Designing an antibody against a DUF2922 protein

The target is a DUF2922 domain-containing protein from Marinilactibacillus: MNKINVTLFYNDSFPKKYVLSNEDAVDLIKLIKEDVSEFEIKENTYKTEELSSISFSDVDYEGQVQGVAIQFNEQ

The starting binder is an antibody Fv: VH: QVQLVQSGAEVKKPGASVKVSCKASGYTFTPYLDHWVRQAPGQGLEWMGWILTYNGLINYAQKVQGRVTMTADTSTSTAYMDLRSLRSDDTAVYYCARDYPSTNVWVWGQGTTVTVSS VL: DIVMTQTPLSLSVTPGQPASISCKSSQSADDDDDDSVLYWYLQKPGQPPQLLIYEVSNRASGVPDRFSGSGSGTDFTLKISRVEAEDVGIYYCMQDHDFLYTFGQGTKVEIK

A model of the two together, with the target as the first chain:
Amino acid sequence: MNKINVTLFYNDSFPKKYVLSNEDAVDLIKLIKEDVSEFEIKENTYKTEELSSISFSDVDYEGQVQGVAIQFNEQ
Amino acid sequence: QVQLVQSGAEVKKPGASVKVSCKASGYTFTPYLDHWVRQAPGQGLEWMGWILTYNGLINYAQKVQGRVTMTADTSTSTAYMDLRSLRSDDTAVYYCARDYPSTNVWVWGQGTTVTVSS
Amino acid sequence: DIVMTQTPLSLSVTPGQPASISCKSSQSADDDDDDSVLYWYLQKPGQPPQLLIYEVSNRASGVPDRFSGSGSGTDFTLKISRVEAEDVGIYYCMQDHDFLYTFGQGTKVEIK
Repeated sequence: MNKINVTLFYNDSFPKKYVLSNEDAVDLIKLIKEDVSEFEIKENTYKTEELSSISFSDVDYEGQVQGVAIQFNEQ
Repeated sequence: QVQLVQSGAEVKKPGASVKVSCKASGYTFTPYLDHWVRQAPGQGLEWMGWILTYNGLINYAQKVQGRVTMTADTSTSTAYMDLRSLRSDDTAVYYCARDYPSTNVWVWGQGTTVTVSS
Repeated sequence: DIVMTQTPLSLSVTPGQPASISCKSSQSADDDDDDSVLYWYLQKPGQPPQLLIYEVSNRASGVPDRFSGSGSGTDFTLKISRVEAEDVGIYYCMQDHDFLYTFGQGTKVEIK
């Protein structure tokens, strides 16, 4: 199973990158889609109000391999 | 589907500056980073830095820190790399490359040859 | 500063024979136990680089399965199980360490 490159884009800071298993990436996508105010990656806590977006590379999500980007700032 | 088209070849003298442009056309989406990478004749690839256009943050490679300025003009979909105080060892092909983290493929421009000679 | 060292710098291969390229990083990415973000590119003459392998071992779309990547920590390998004429060019590894990017010096692969 491919590892997933997960990128956190901040409003005003340098981006942060993680490499997750596909299963952990999918779990994170599902959690964030529940409109949470914060989430954890590898014991680190991130507040969605400080993020512009989060991107997932080529994740196998619901039977389709695709990139996923979730925006936190409405425009 | 995005295409990057760079400005034409430049010939410069030592001590001058050069500004290379990189215009994006076709379908584009966010977020992305625009990278600059150069390659001296017969040499390997050298990463120079990136610009993150939505918040204006930039990361320069240490070797060119202080001599390079990267900018972007979102109204024309164009990124720029300005290299100052040119030396003969700055002779290279300069590439722009767009990095979409939600994919795994950088989209590369065609390259711009910059020749620095006396 | 991270230095990416490739060996060999040049490789001459009989068609149909395997090839192996090593890439060693001077510094490990320490995000967890498998967190290296390492890429392999092929640059053919007169062209920009094209992606072969992303995230150590994942083949990019359209890349034949004769290309495989492996490694962890500081040591990474690209293998070509059967070299074909179209594989000629210069191979680069690249490490992404917290959005700081470093290419190896390249390995020229030729057919003999």

The site spans several target strands and nearby loops. The heavy chain (HC) covers a hydrophobic patch of target residues F9, F14 and P15, while the light chain (LC) meets more polar ones, including N5, K17 and S57. Antibody residues carry an HC or LC label and target residues have none. Numbering is sequential along each chain.

All structures and outcomes here are computed predictions, untested by experiment. Each step mutates the baseline, meaning the best design so far.

Step 1. Applied to the baseline, HC P101→S in CDR-H3 and LC Y54→H in the framework are predicted to strongly disfavor binding. Serine still touches F9, but histidine gives up the tyrosine's faint contact with N2 and D58. HC L33 also leaves F9, and HC L57 leaves F14. Proline's rigidity may help organize this patch, though either mutation could be responsible.

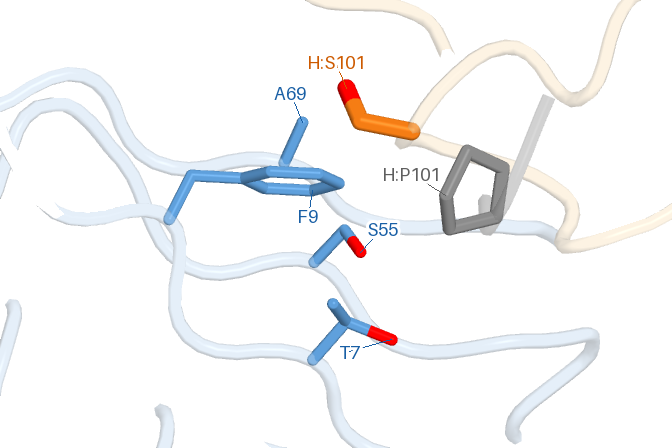
HC P101→S is shown with the old side chain in gray, the new one in orange, and target T7, F9, S55 and A69 in blue. In every panel, a dashed line is a polar contact in that particular model; a bond that most other predictions lack is treated as absent in the text.

Step 2. HC S102→G in CDR-H3: predicted binding deteriorates sharply versus the baseline. Serine rests against G67, whereas glycine only grazes it and the stretch from S55 to D58. LC E55 also loses its hydrogen bond to the N5 backbone. Without a side chain here, the loop may be too flexible to sit firmly.

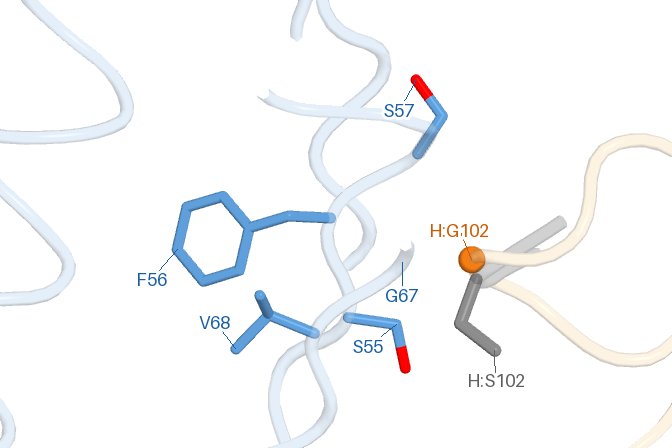
HC S102→G is shown with target S55, F56, S57, G67 and V68.

Step 3. With HC P31→F in CDR-H1 and HC I58→L in CDR-H2, modelled affinity falls steeply. Phenylalanine keeps proline's contact with F9 and adds S52, S53 and Q71, while HC position 58 just brushes F14 either way. The added contacts do not explain the loss, and the two mutations' effects cannot be separated.

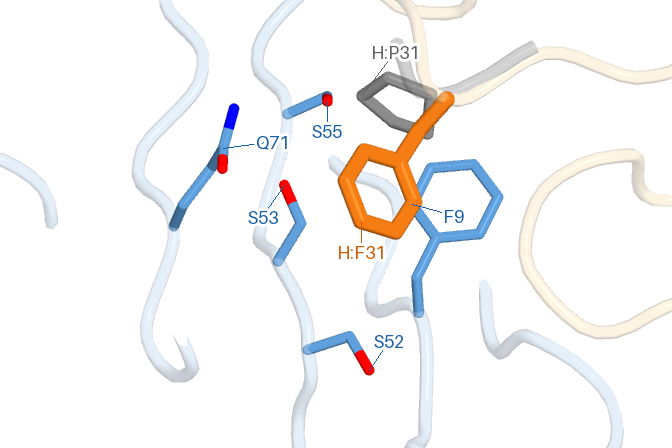
HC P31→F appears with target F9, S52, S53, S55 and Q71.

Step 4. HC W50→Y within CDR-H2 is expected to disfavor binding to the target. Tryptophan spans F14 and P15, but tyrosine reaches only F14, and HC L52 shifts from F9 to F14. New hydrogen bonds elsewhere, to N2 and the S13 backbone, apparently cannot make up for the larger ring's hydrophobic coverage.

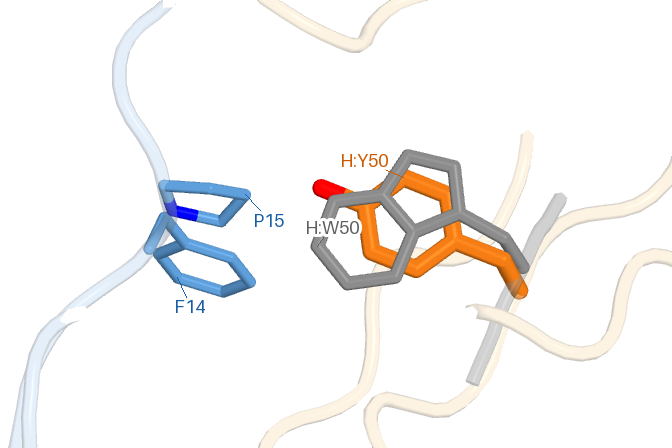
HC W50→Y is drawn beside target F14 and P15.

Step 5. Applied to the baseline, LC D96→S in CDR-L3 is predicted to be binding-neutral. The salt bridge with K17 becomes a hydrogen bond, and LC E55 loses its hydrogen bonds to S57 and the N5 backbone. An uncharged polar partner seems enough for this lysine, perhaps because water weakens the attraction between surface charges.

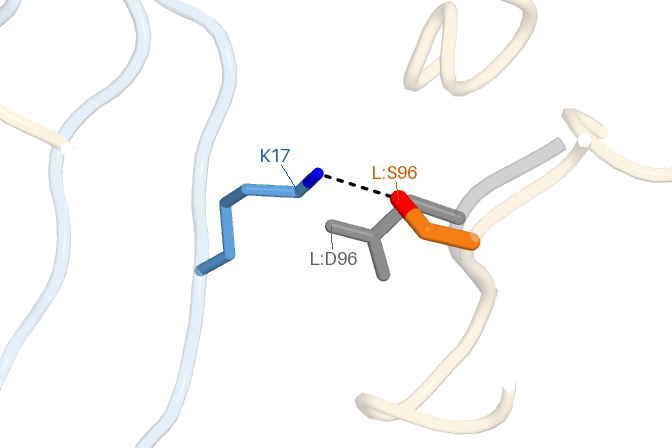
LC D96→S is shown with target K17.

Step 6. HC S102→A with LC D96→E: computed binding holds steady versus the baseline. Alanine stays against G67 and adds a backbone-to-backbone hydrogen bond with D58, while glutamate preserves the K17 salt bridge. Set beside the glycine result, this suggests that having a side chain at HC position 102 matters more than having a hydroxyl.

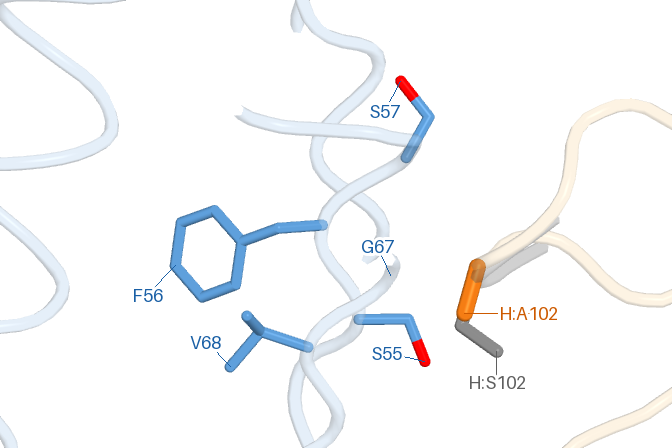
HC S102→A appears with target S55, F56, S57, G67 and V68.

Step 7. When HC S102→H is paired with LC V37→W in CDR-L1, predicted affinity is preserved. Histidine only skims G67, where serine sits snugly. Tryptophan turns valine's marginal contacts into packing against K17, Y18 and V19. Elsewhere the heavy chain picks up S55 and A69 but loses some contact with F9 and P15, so gains and losses may cancel.

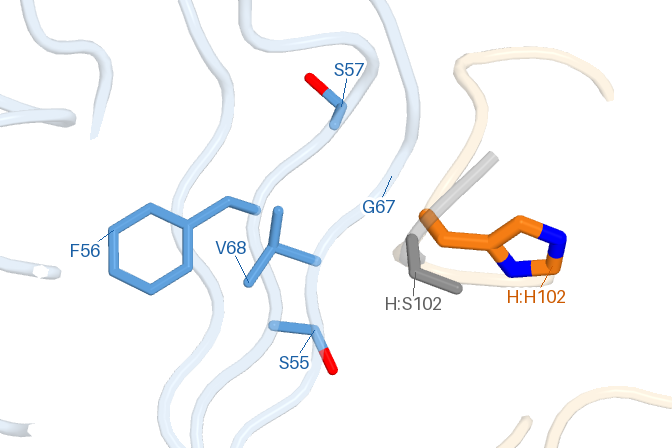
HC S102→H is drawn with target S55, F56, S57, G67 and V68.

Step 8. HC L52→V within CDR-H2 is predicted to weigh heavily against binding. Leucine lies against both F9 and P15, while valine, one carbon smaller, makes no lasting contact with the target. It is probably too short, leaving a gap in the hydrophobic patch that a new hydrogen bond from LC N58 to N2 cannot offset.

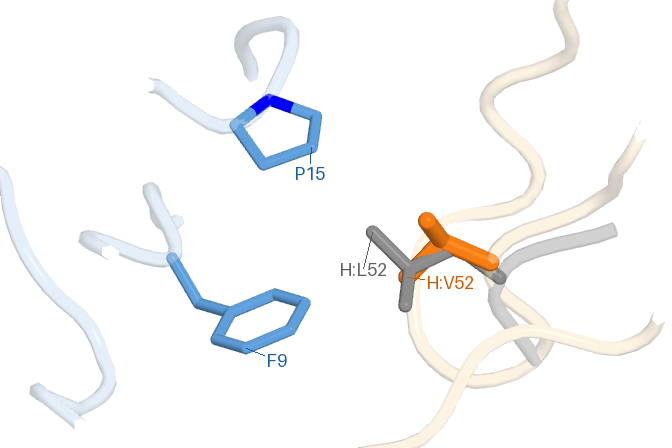
HC L52→V is shown beside target F9 and P15.

Step 9. Applied to the baseline, HC P101→M disfavors binding in the prediction. Methionine keeps F9 and adds T7, and CDR-H3 gains hydrogen bonds to D58. However, HC L33 comes off F9, HC W50 off P15 and HC L57 off F14. The resemblance to step 1 supports the idea that proline helps seat the surrounding residues.

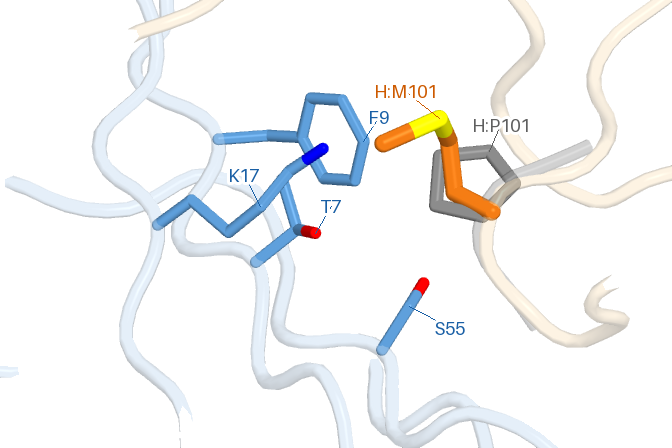
HC P101→M appears with target T7, F9, K17 and S55.

Step 10. HC L57→V in CDR-H2: predicted binding improves over the baseline. Valine touches S13 and F14 just as leucine does, and the only change elsewhere is that LC D96 packs less closely with K17, so the contacts offer no clear explanation. A compact side chain may simply fit this target loop more easily. The mutation joins the baseline.

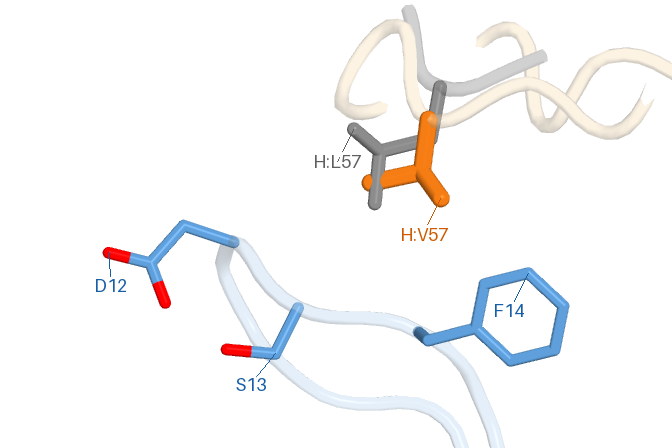
HC L57→V is drawn with target D12, S13 and F14.

Step 11. With HC S102→A and LC V37→F, expected affinity stays level with the new baseline. Alanine again retains G67. Phenylalanine reaches N5, K17 and V19 from a position where valine has no stable contact. As in step 7, extra aromatic packing here comes with no net gain for the pair.

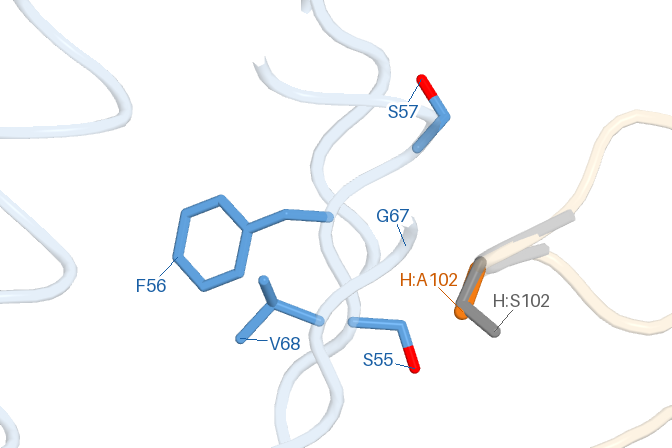
HC S102→A is shown with target S55, F56, S57, G67 and V68.

Step 12. HC L52→I and HC I58→T within CDR-H2 are predicted to favor binding to the target. Isoleucine, unlike valine, keeps leucine's reach to F9 and P15, and HC position 58 still only grazes F14. HC N55 gains a hydrogen bond to the N11 backbone and HC P31 meets S53, while HC Y54 leaves F9. The loop may be settling more comfortably, though neither mutation can take the credit alone. Both enter the baseline.

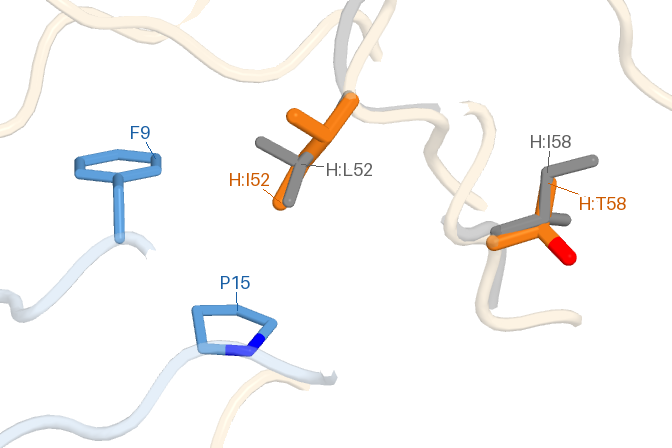
HC L52→I and HC I58→T appear with target F9 and P15.

Step 13. Applied to this baseline, LC F99→L in CDR-L3 is expected to disfavor binding. Phenylalanine lies across T7, F14, P15, K16 and K17, whereas leucine holds only P15 and K17. Both are hydrophobic, so the broad, flat ring is probably what suits this surface.

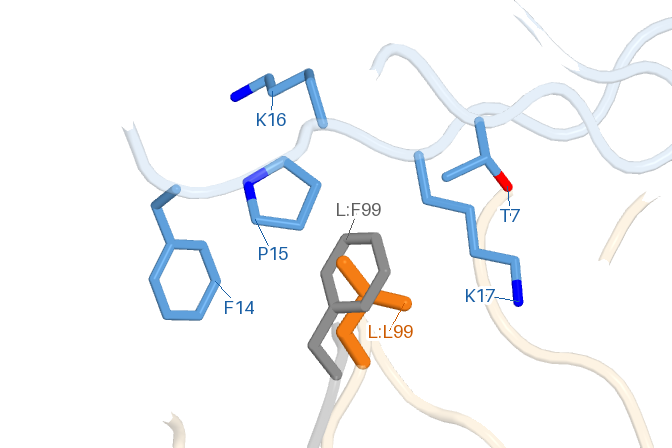
LC F99→L is drawn with target T7, F14, P15, K16 and K17.

Step 14. HC W50→M with LC V37→Q: modelled binding drops far below the baseline. Methionine keeps F14 but loses P15, while glutamine trades valine's faint touch on N5 for packing against K17 and V19. The S53 and N11 contacts gained in step 12 disappear, although HC Y54 returns to F9. Step 4 makes the missing tryptophan the likelier cause, but glutamine may contribute.

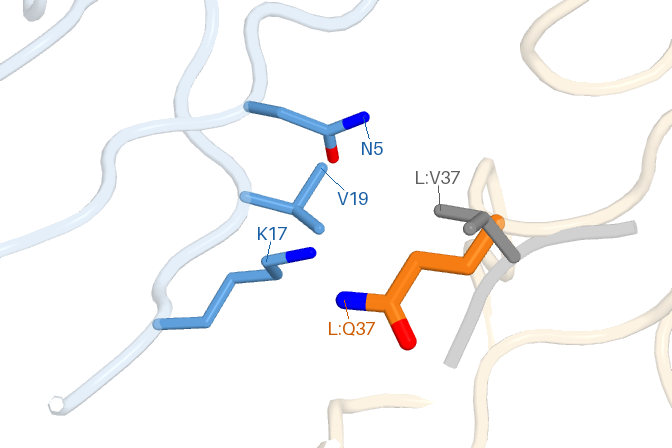
LC V37→Q is shown with target N5, K17 and V19.

Step 15. With LC D31→P in CDR-L1 and LC V56→I in CDR-L2, predicted affinity is about the same. Neither position makes sustained contact with the target before or after, which probably explains why even swapping a charged residue for a rigid proline is tolerated.

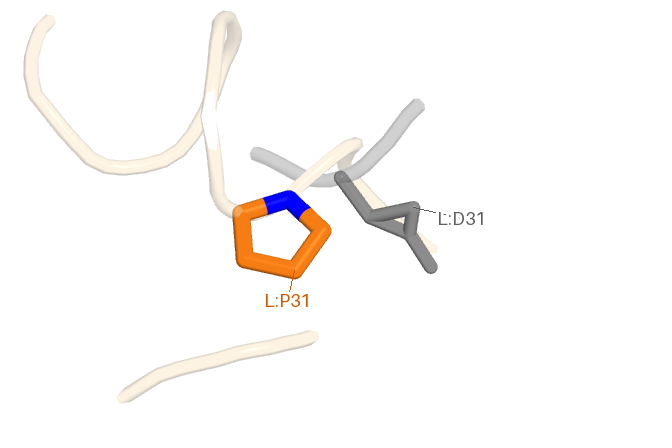
LC D31→P is shown with no target residue close enough to draw.

Step 16. HC L33→F in CDR-H1, together with LC D96→E, has a neutral influence on computed binding. Phenylalanine extends leucine's F9 contact to T7 and P15, and glutamate keeps the K17 salt bridge while lying closer against the lysine. Meanwhile HC N55 loses its hydrogen bond to N11 and HC P101 loses T7, which may balance the gains.

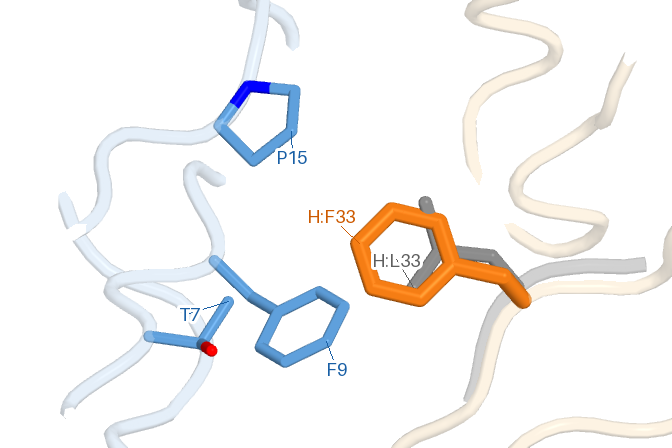
HC L33→F appears with target T7, F9 and P15.

The best design comes from step 12. It carries HC L52→I, HC L57→V and HC I58→T, all in CDR-H2, and is predicted to bind far better than the start, with a confidently modelled interface.

Its sequence is: VH: QVQLVQSGAEVKKPGASVKVSCKASGYTFTPYLDHWVRQAPGQGLEWMGWIITYNGVTNYAQKVQGRVTMTADTSTSTAYMDLRSLRSDDTAVYYCARDYPSTNVWVWGQGTTVTVSS VL: DIVMTQTPLSLSVTPGQPASISCKSSQSADDDDDDSVLYWYLQKPGQPPQLLIYEVSNRASGVPDRFSGSGSGTDFTLKISRVEAEDVGIYYCMQDHDFLYTFGQGTKVEIK

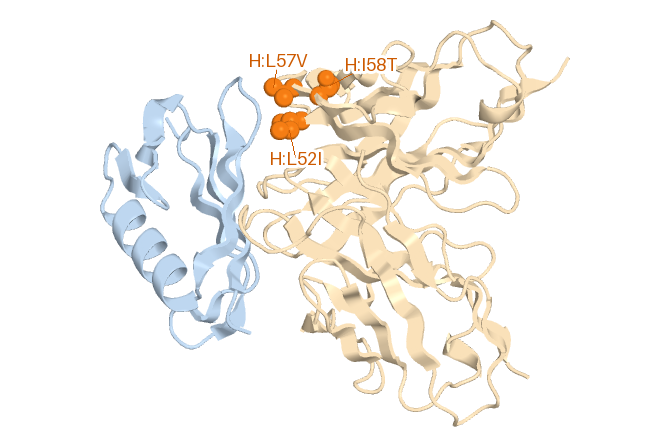
The final complex shows the target in pale blue and the binder in pale orange, with side chains that differ from the start as orange spheres.

So what does this target want? The predictions favor close hydrophobic coverage of F9, F14 and P15. That means broad aromatic rings at HC W50 and LC F99, a side chain with the reach of isoleucine or leucine at HC position 52, and a compact valine at HC position 57. The best combination pairs HC I52 with HC T58 and keeps the prolines HC P31 and HC P101 against F9.

Around that core, the predictions favor polar partners: HC Y54 and HC N55 for the backbone of Y10 and N11, LC E55 for N5 and S57, and LC Y54 for D58. K17 accepts aspartate, glutamate or serine at LC position 96, and serine or alanine suits HC position 102 beside G67.

They argue against shrinking HC W50, HC I52 or LC F99, replacing HC P101, or putting glycine at HC position 102. Larger rings at HC positions 31 and 33 or LC position 37, each tried only alongside another mutation, touch more of the target without improving predicted binding. The predicted gains come from modest changes in CDR-H2 that keep the hydrophobic patch covered.